Scientist: A glutamate on one strand of the target meets three side chains of the starting binder at once: a lysine, an arginine and a histidine. The target is a Barstar (barnase inhibitor) domain-containing protein, possibly just one domain of it, and the design is a 65-residue minibinder.

The target sequence is: MFYKFSLIDAESDLIIGNSSELIGLTGNCIEKMDSEVFHKIILKNFRFNDEFKEYCKKNKTYINNLYLTILNNEGIPIGSYYLILKEPQYYFRSEFSECRIELELIGELLQVAAEEDLAIWEMRRSSLTEKNVWTTLSKEQRIGWIEVARLHYKTSHNSQDQQNGKYYIDTANVTNSSDFFCALGEAINGPGGYYGYDIKSLEDCLCGGFGAAPPFVIYLLNVNSKWKKDISFVQQLKEVFSVRNVALVCN

The starting binder is: ETEDERRERLREKIEGSARRLQADPGNESARSRLESHALHMKKHFARQFPAAPQIVEDAEAVLRQ

The two are predicted to dock like this:
């Protein structure tokens, strides 16, 4: 049975262990204190990693910051959520159970998942080989699609930008800003790719480090699409692209 | 919540913990929270937020006092 989740120490990048089930990503608030909200996270069928156990024999090991990591069907990390423990856990020269356990963690989540995000993570456990899977999704699911794409990008180690790229977006399936960003992310970065989720995040991407750096060209195909009805979004988009030396070419 | 709102909330937590630690260097809770949130800023925002390195450096300076 493949594990679906890994617990990773953010300081050392060591895998602490793996589990078959992770509960609490959507939020499970058990305490609020000042500006901090503490959630309970449960990792079921958890087993400590042998390399982590060996590391703990030789090193002072305080665990504070954790990646709650989602694995695809091949065991490869595809995204993570960040947990900061309420109370650090000390593992130096600890004895570890050889059996699978239920590991309970209490801490802050920088971000909680939406239910739609969880559904998209399940879809992405199988590697994406083609574009436009998002076109089969509801409007709410497309928001989750982009959010999962963003979190997957953050797990990626690819920082190379294509220079002077040419990208093609078929606007036939684009009815709003979310649809546009689903299409743009895939045009630039391939199936399930990310390149912003709103105008401000697009501006961040245009500064570099997200797969394409200006100048570049975007070709809009089938330009009489319904997305043009959002006049404010289209105007903001044109302005941002113009300022950042991105040519937006209608066909 | 947007990514900008998450960044701002994290920045506020870092600065708040730093102030508490500066006011009371023996405040181990403030020290622990400052360490944890600064590491988060370093790991999470290093590629996306140009101010992150300076925020982290300022926090580390407070931790060294």
């Amino acid at each position: 049975m493949f594990y679906k989740f890994s617990l990773i120490d953010a300081e050392s990048d060591l895998i602490i262990g793996n589990s078959s089930e992770l509960i609490g990503l959507t939020g499970n608030c058990i305490e609020k204190m000042d500006s901090e909200v503490f959630h309970k996270i449960i990792l079921k069928n958890f087993r400590f990693n042998d390399e982590f156990k060996e590391y703990c024999k030789k090193n002072k090991t305080y665990i504070n910051n954790l990646y709650l990591t989602i694995l695809n069907n091949e065991g490869i990390p595809i995204g993570s959520y960040y947990l900061i423990l309420k109370e650090p856990q000390y593992y130096f020269r600890s004895e570890f159970s050889e059996c699978r356990i239920e590991l309970e963690l209490i801490g802050e989540l920088l971000q909680v998942a939406a239910e739609e995000d969880l559904a998209i993570w399940e879809m992405r456990r199988s590697s994406l080989t083609e574009k436009n899977v998002w076109t089969t999704l509801s409007k709410e699911q497309r928001i989750g699609w982009i959010e999962v794409a963003r979190l997957h990008y953050k797990t990626s180690h690819n920082s190379q930008d294509q220079q002077n790229g040419k990208y093609y977006i078929d606007t036939a399936n684009v009815t709003n800003s979310s649809d546009f960003f689903c299409a743009l992310g895939e045009a630039i970065n391939g199936p399930g790719g990310y390149y912003g989720y709103d105008i401000k995040s697009l501006e961040d991407c245009l500064c570099g480090g997200f797969g394409a750096a200006p100048p570049f060209v975007i070709y809009l195909l089938n330009v009489n699409s319904k997305w043009k009805k959002d006049i404010s979004f289209v105007q903001q988009l044109k302005e941002v692209f113009s300022v950042r030396n991105v040519a937006l070419v209608c066909n | 919540e947007t990514e900008d709102e998450r960044r701002e909330r994290l920045r506020e937590k870092i600065e708040g913990s730093a102030r508490r630690l500066q006011a009371d260097p023996g405040n181990e809770s403030a020290r622990s929270r400052l360490e944890s949130h600064a590491l988060h800023m370093k790991k999470h925002f290093a590629r996306q937020f140009p101010a992150a390195p300076q925020i982290v450096e300022d926090a580390e300076a407070v931790l060294r006092q």

Colleague: That glutamate is the target's E108. Every structure and outcome here is computed rather than measured. Each step is compared with the parent, the best design so far, and its edits carry forward only if it becomes the new parent.

Scientist: What does R33->H/H40->N do in the binder's helix 2?

Colleague: It ranks far worse. In the parent, R33 forms salt bridges with target E36 and E108 and hydrogen-bonds to the L85 backbone, while binder H40 rests against target Y82, I84 and L110. The variant cannot be placed reliably. Shorter side chains plausibly lose both the charge pairing and the packing, but the blame can't be divided.

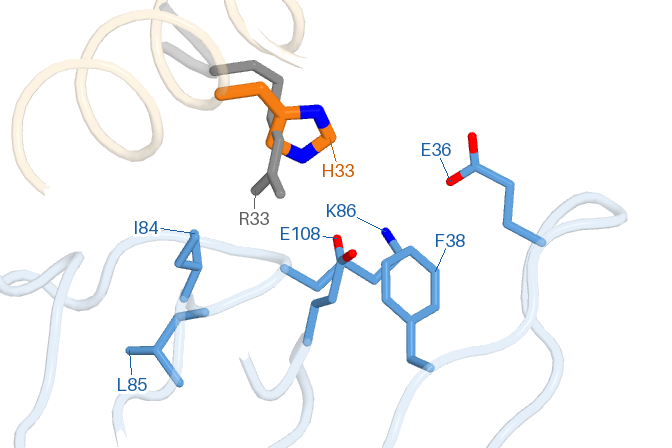
R33->H is shown near target E36, L85 and E108, with the old side chain gray, the new one orange and target residues blue. Only one of the repeated predictions is pictured each time, with dashes for its possible hydrogen bonds; some don't hold up in repeat predictions, and the text doesn't count them.

Scientist: And R47->K, farther along that helix?

Colleague: It ranks about level with the parent. R47 only grazes target K154, and lysine finds no lasting partner. Binder H44 gains a hydrogen bond to target Y67, without evident benefit.

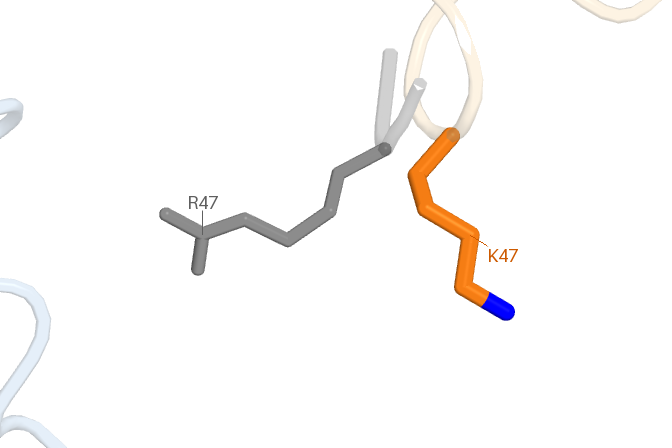
R47->K is shown with the old binder laid onto the new pose and no target residue close enough to draw.

Scientist: How does L39->I fare?

Colleague: It scores below the parent. L39, in helix 2, lies against target E11 and N65, whereas the isoleucine variant has no trustworthy pose. The two side chains are equal in size, so I infer that shape matters, with branching next to the backbone fitting less well.

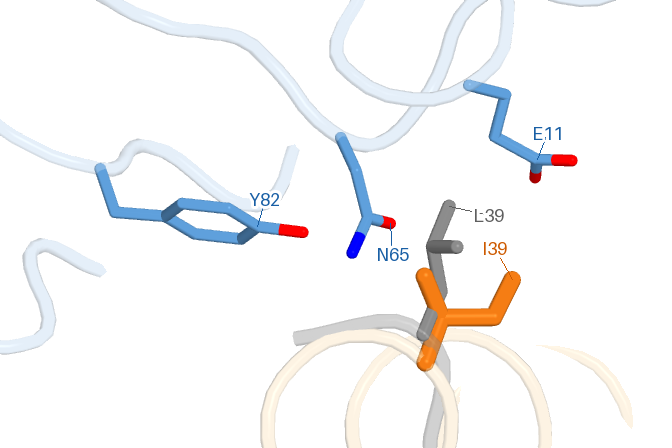
L39->I is shown with target E11, N65 and Y82.

Scientist: What about R33->E/K43->M?

Colleague: That is expected to reduce affinity sharply. Glutamate puts a negative charge where arginine pairs with target E36 and E108. Methionine cannot reproduce K43's salt bridge to target D13 or its hydrogen bond to the A10 backbone. Either change could hurt, though the variant's placement is too uncertain to show new contacts.

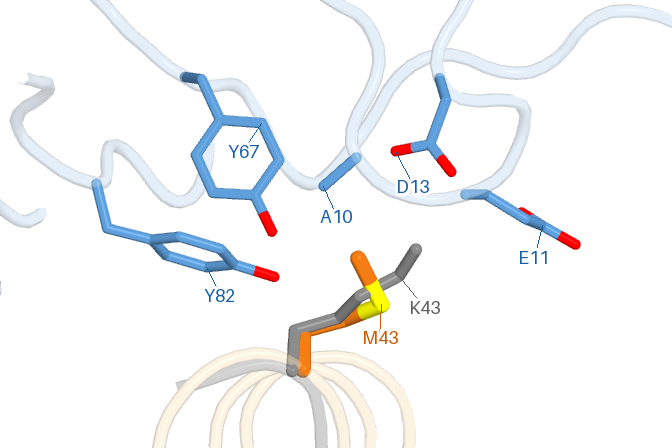
K43->M is shown near target A10, D13 and Y67, with the variant laid onto the earlier design's pose.

Scientist: What happens with S29->R, early in helix 2?

Colleague: It ranks far better and becomes the parent. Serine has no stable contact, while arginine reaches target M33 and forms a salt bridge with E36. Its length seems to extend the interface onto an acidic patch. In helix 1, binder E3 also trades salt bridges with target R150 and K154 for new contacts with Y197, D198 and K200.

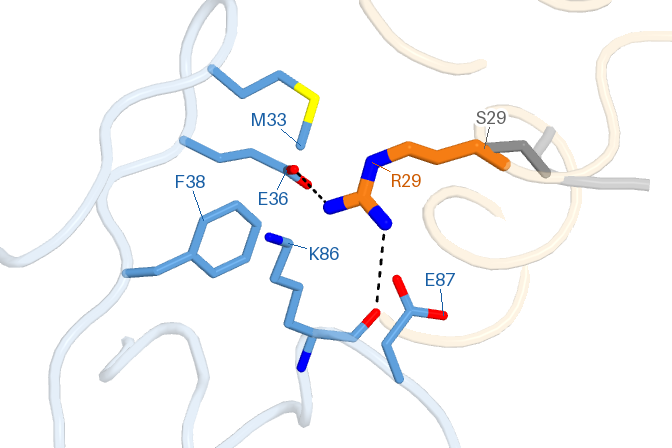
S29->R is shown with target M33, E36, K86 and E87.

Scientist: With R29 in place, how does R6->M/H37->Y compare?

Colleague: The ranking hardly moves. In helix 1, R6 hydrogen-bonds to target Q111 and Y197 but sits near the positive R150; methionine instead nestles against target Y82 and Q111. Tyrosine at binder position 37 keeps histidine's contact with target I84 and its hydrogen bond to E108, though it leaves L110. Binder E3 returns to its earlier salt bridges. Gains and losses may cancel.

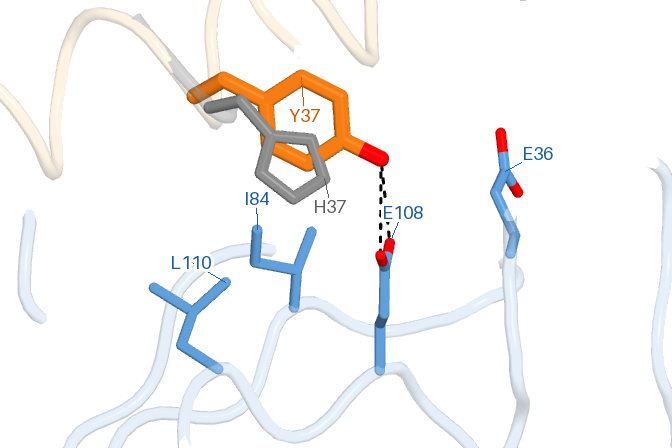
H37->Y is shown with target E36, I84, E108 and L110.

Scientist: And S32->D/L39->V, both in helix 2?

Colleague: The pair is inferior by the score. Serine skims target N64 and P88, and aspartate settles against P88. Valine retains leucine's partners, target E11 and N65, so the contacts don't readily explain the drop. Valine does branch like isoleucine, which makes position 39 a suspect, but aspartate may contribute.

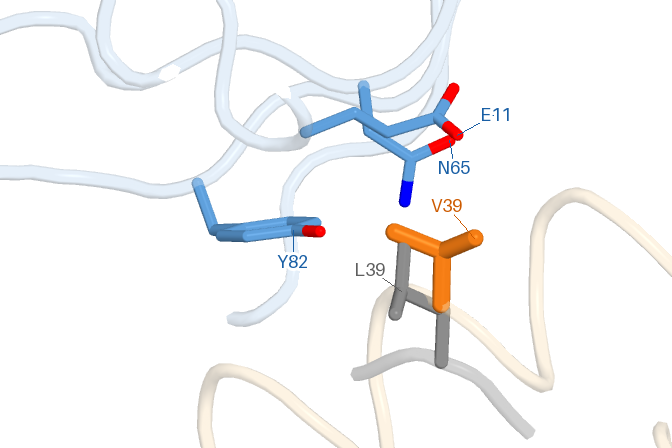
L39->V is shown with target E11, N65 and Y82.

Scientist: What does R6->Q do?

Colleague: It scores far below the parent. Glutamine still touches target Q111, but arginine's hydrogen bonds to Q111 and Y197 disappear, and binder E3 shifts back toward target R150 and K154. Lost hydrogen bonds can't be the whole explanation, since the methionine variant lacks them too. Perhaps glutamine offers too little packing in exchange in this parent.

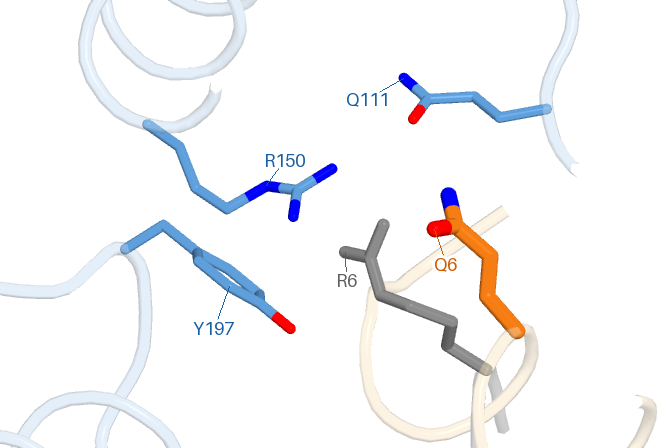
R6->Q is shown with target Q111, R150 and Y197.

Scientist: How about H37->R/H44->Y?

Colleague: This step ranks far worse. Arginine gains salt bridges to target E36 and E108 but gives up H37's packing against I84 and L110. Binder H44 lies against target Y67 and Y82 and hydrogen-bonds to Y67; tyrosine leaves both for target K154. Binder R6 and S36 each lose a hydrogen bond as well. Added charge pairs apparently don't make up for the disturbed fit, whichever edit causes it.

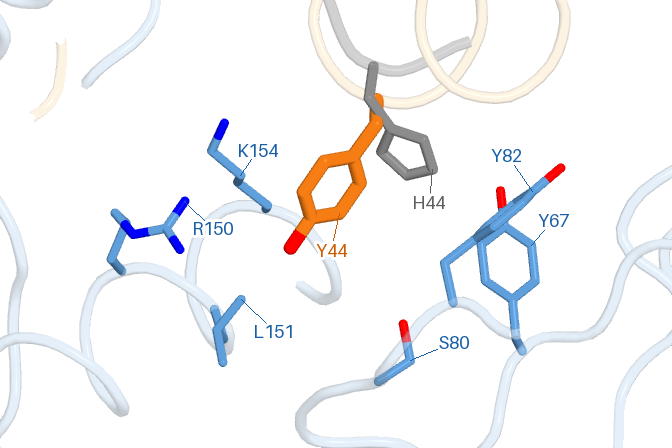
H44->Y is shown with target Y67, Y82, R150 and K154.

Scientist: And R7->F/H44->E, one in each helix?

Colleague: Together they are expected to enhance affinity greatly, and both enter the parent. Glutamate keeps the hydrogen bond to target Y67 and the contact with Y82, and adds a salt bridge to K154. Phenylalanine has no settled contact, but replacing R7 removes a positive charge near target K200, at the cost of a salt bridge to D204. Binder D4 now pairs with target K200, and binder E3 with target R150. Better charge matching is a likely reason, though neither edit can be credited alone.

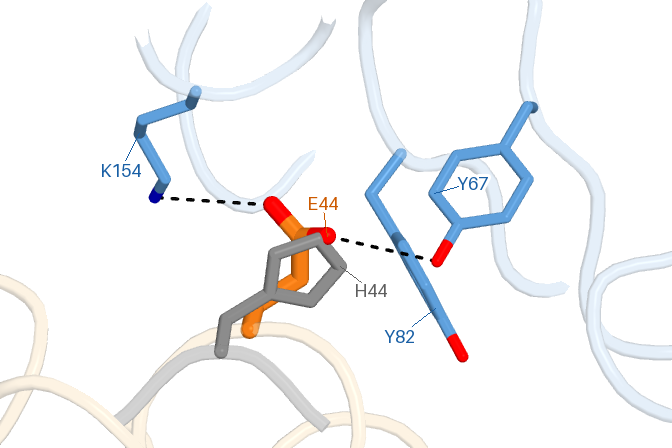
H44->E is shown with target Y67, Y82 and K154.

Scientist: From that parent, what comes of S36->W/E44->Q?

Colleague: It ranks worse. The small serine in helix 2 hydrogen-bonds to target N64 and N65. Tryptophan spreads over target N64, I84 and P88, keeping only the backbone hydrogen bond to N65. Glutamine still hydrogen-bonds to target K154, but loses the salt bridge and the bond to Y67. Binder R29 also loses its links to target K86 and E87. Either edit could be costly by removing well-matched polar contacts.

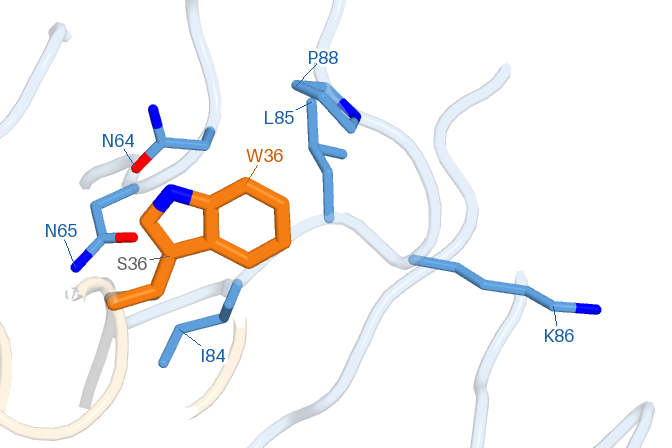
S36->W is shown with target N64, N65, I84 and P88.

Scientist: What about S32->Q?

Colleague: Predicted affinity is essentially unchanged. Glutamine reaches farther than serine, turning glancing contacts into a hydrogen bond with target N64 and packing against P88. Binder R29 meanwhile leaves target M33, which may offset the gain.

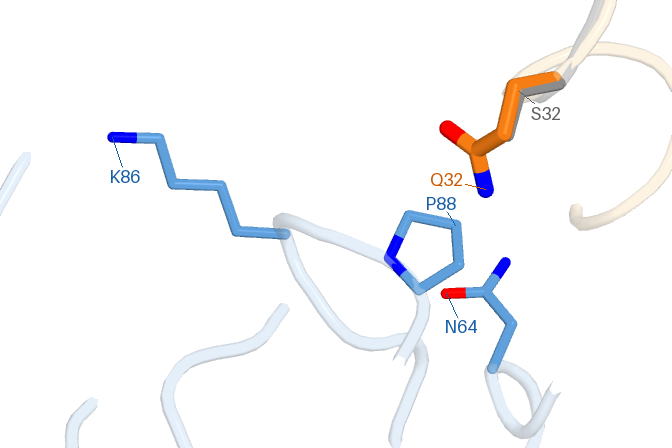
S32->Q is shown with target N64, K86 and P88.

Scientist: How does K43->N/R47->A compare?

Colleague: It roughly ties with the parent. Asparagine gives up lysine's salt bridge to target D13 and contact with Y67, but preserves the bond to the A10 backbone and adds one to Y82. That looks like an even exchange. Neither arginine nor alanine at binder position 47 holds on to the target.

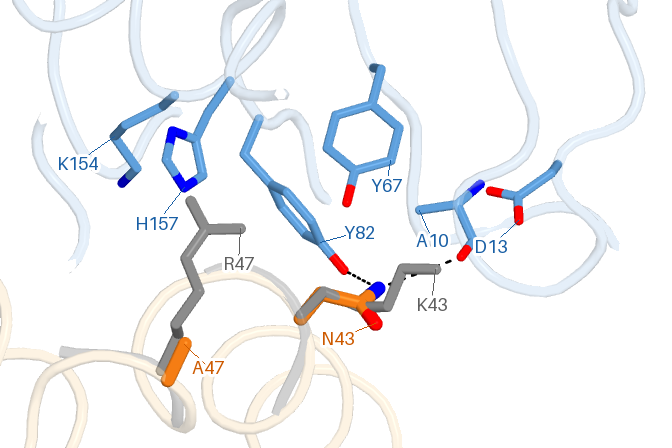
K43->N/R47->A is shown with target A10, D13, Y82 and K154.

Scientist: And K13->Y/L39->N?

Colleague: That is far inferior by the score. In helix 1, tyrosine lies against target E108 and L110 but cannot replace lysine's salt bridge to E108. Asparagine, more polar than leucine, only brushes target E11, N65 and Y82. The loosened packing fits the other results at binder position 39, although the lost charge pair could matter as much.

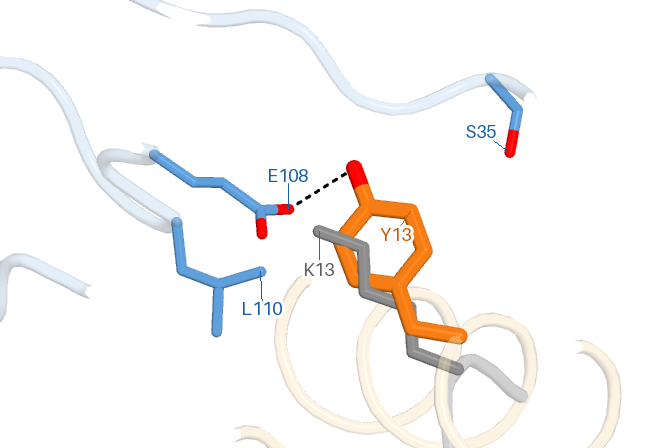
K13->Y is shown with target S35, E108 and L110.

Scientist: What does R29->Y/K43->N give?

Colleague: It scores about the same. In this parent, R29 touches target M33, hydrogen-bonds to the K86 backbone and pairs with E87; tyrosine instead hydrogen-bonds to target E36. Asparagine again bonds to target A10 and Y82 while losing D13. I infer that binder position 29 needs reach and a polar tip more than a positive charge.

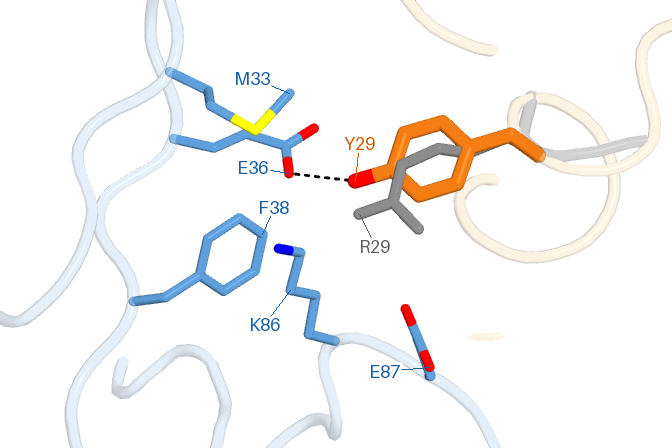
R29->Y is shown with target M33, E36, K86 and E87.

Scientist: How does R6->Q/M41->L fare?

Colleague: It ranks alongside the parent. Glutamine keeps arginine's contact with target L110, loses Q111 and removes the like charge near R150. Binder position 41, in helix 2, makes no consistent contact either way. Unlike in the earlier R6->Q step, arginine here has no hydrogen bonds to the target to lose. That may explain the difference, but compensation by leucine is also possible.

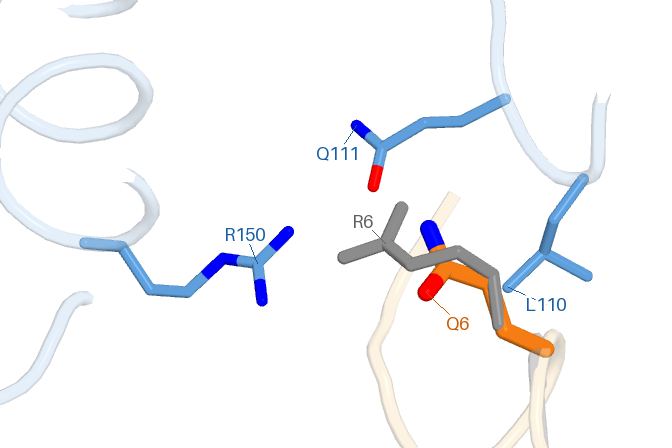
R6->Q is shown with target L110, Q111 and R150.

Scientist: And K43->N/R47->D?

Colleague: No appreciable change in affinity is expected. Asparagine once more holds the target's A10 backbone and exchanges D13 and Y67 for Y82. Aspartate, like the arginine it replaces, finds no steady partner, so the reversed charge seems to matter little.

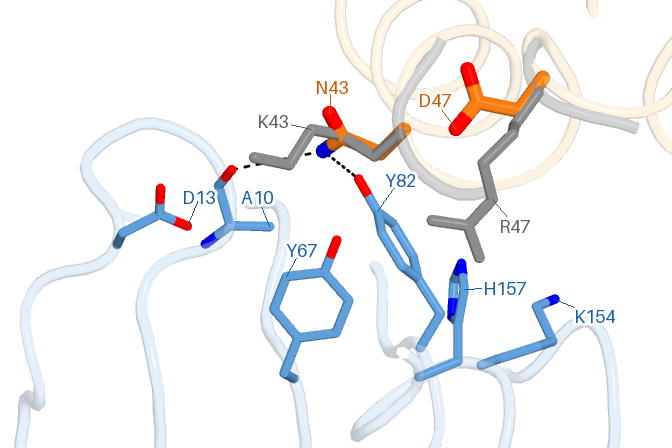
K43->N/R47->D is shown with target A10, D13, Y82 and K154.

Scientist: What about R47->A alone?

Colleague: It scores level with the parent, and neither side chain engages the target steadily. This also suggests that K43->N is tolerated in its own right, with no hidden help from alanine.

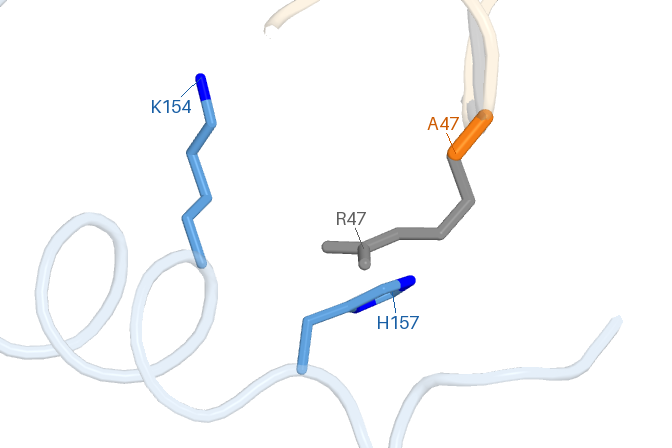
R47->A is shown with target K154 and H157.

Scientist: Which design is best overall?

Colleague: The one carrying R7->F/S29->R/H44->E. It ranks far better than the start, and its interface is predicted with confidence.

Its sequence is: ETEDERFERLREKIEGSARRLQADPGNERARSRLESHALHMKKEFARQFPAAPQIVEDAEAVLRQ

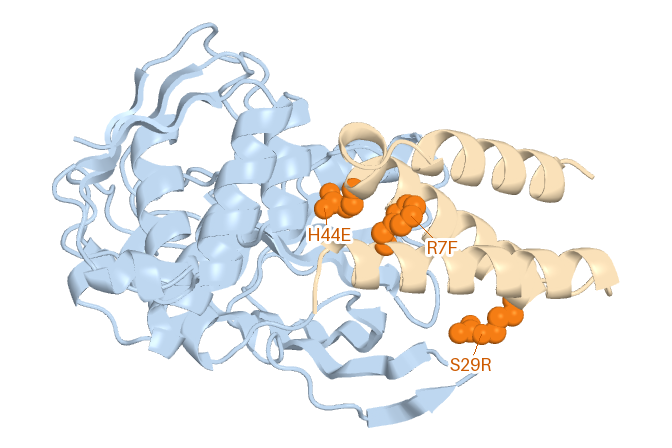
The final complex is shown with the target pale blue, the binder pale orange and the side chains of R7->F/S29->R/H44->E as orange spheres.

Scientist: So what does this target want from a binder?

Colleague: The predictions favor a packed center flanked by matched charges. Binder H40 covers target Y82, I84 and L110, with binder F45 also against L110. Binder K13, R33 and H37 surround target E108 with positive charges and a hydrogen bond, though none is edited alone. On the basic side, the favored design offers acidic E3, D4 and E44 to target R150, K200 and K154, and drops the arginine at binder position 7.

They also favor a long, polar-tipped side chain at binder position 29, a small hydrogen-bonding one at 36, leucine at 39 and a hydrogen-bond donor at 43. Position 47 is permissive, while position 6 appears to depend on context. The changes to avoid are isoleucine at 39 and, on the weaker evidence of paired edits, valine or asparagine there, loss of positive charge at 13 or 33, asparagine at 40, arginine at 37 and bulky aromatics at 36 or 44.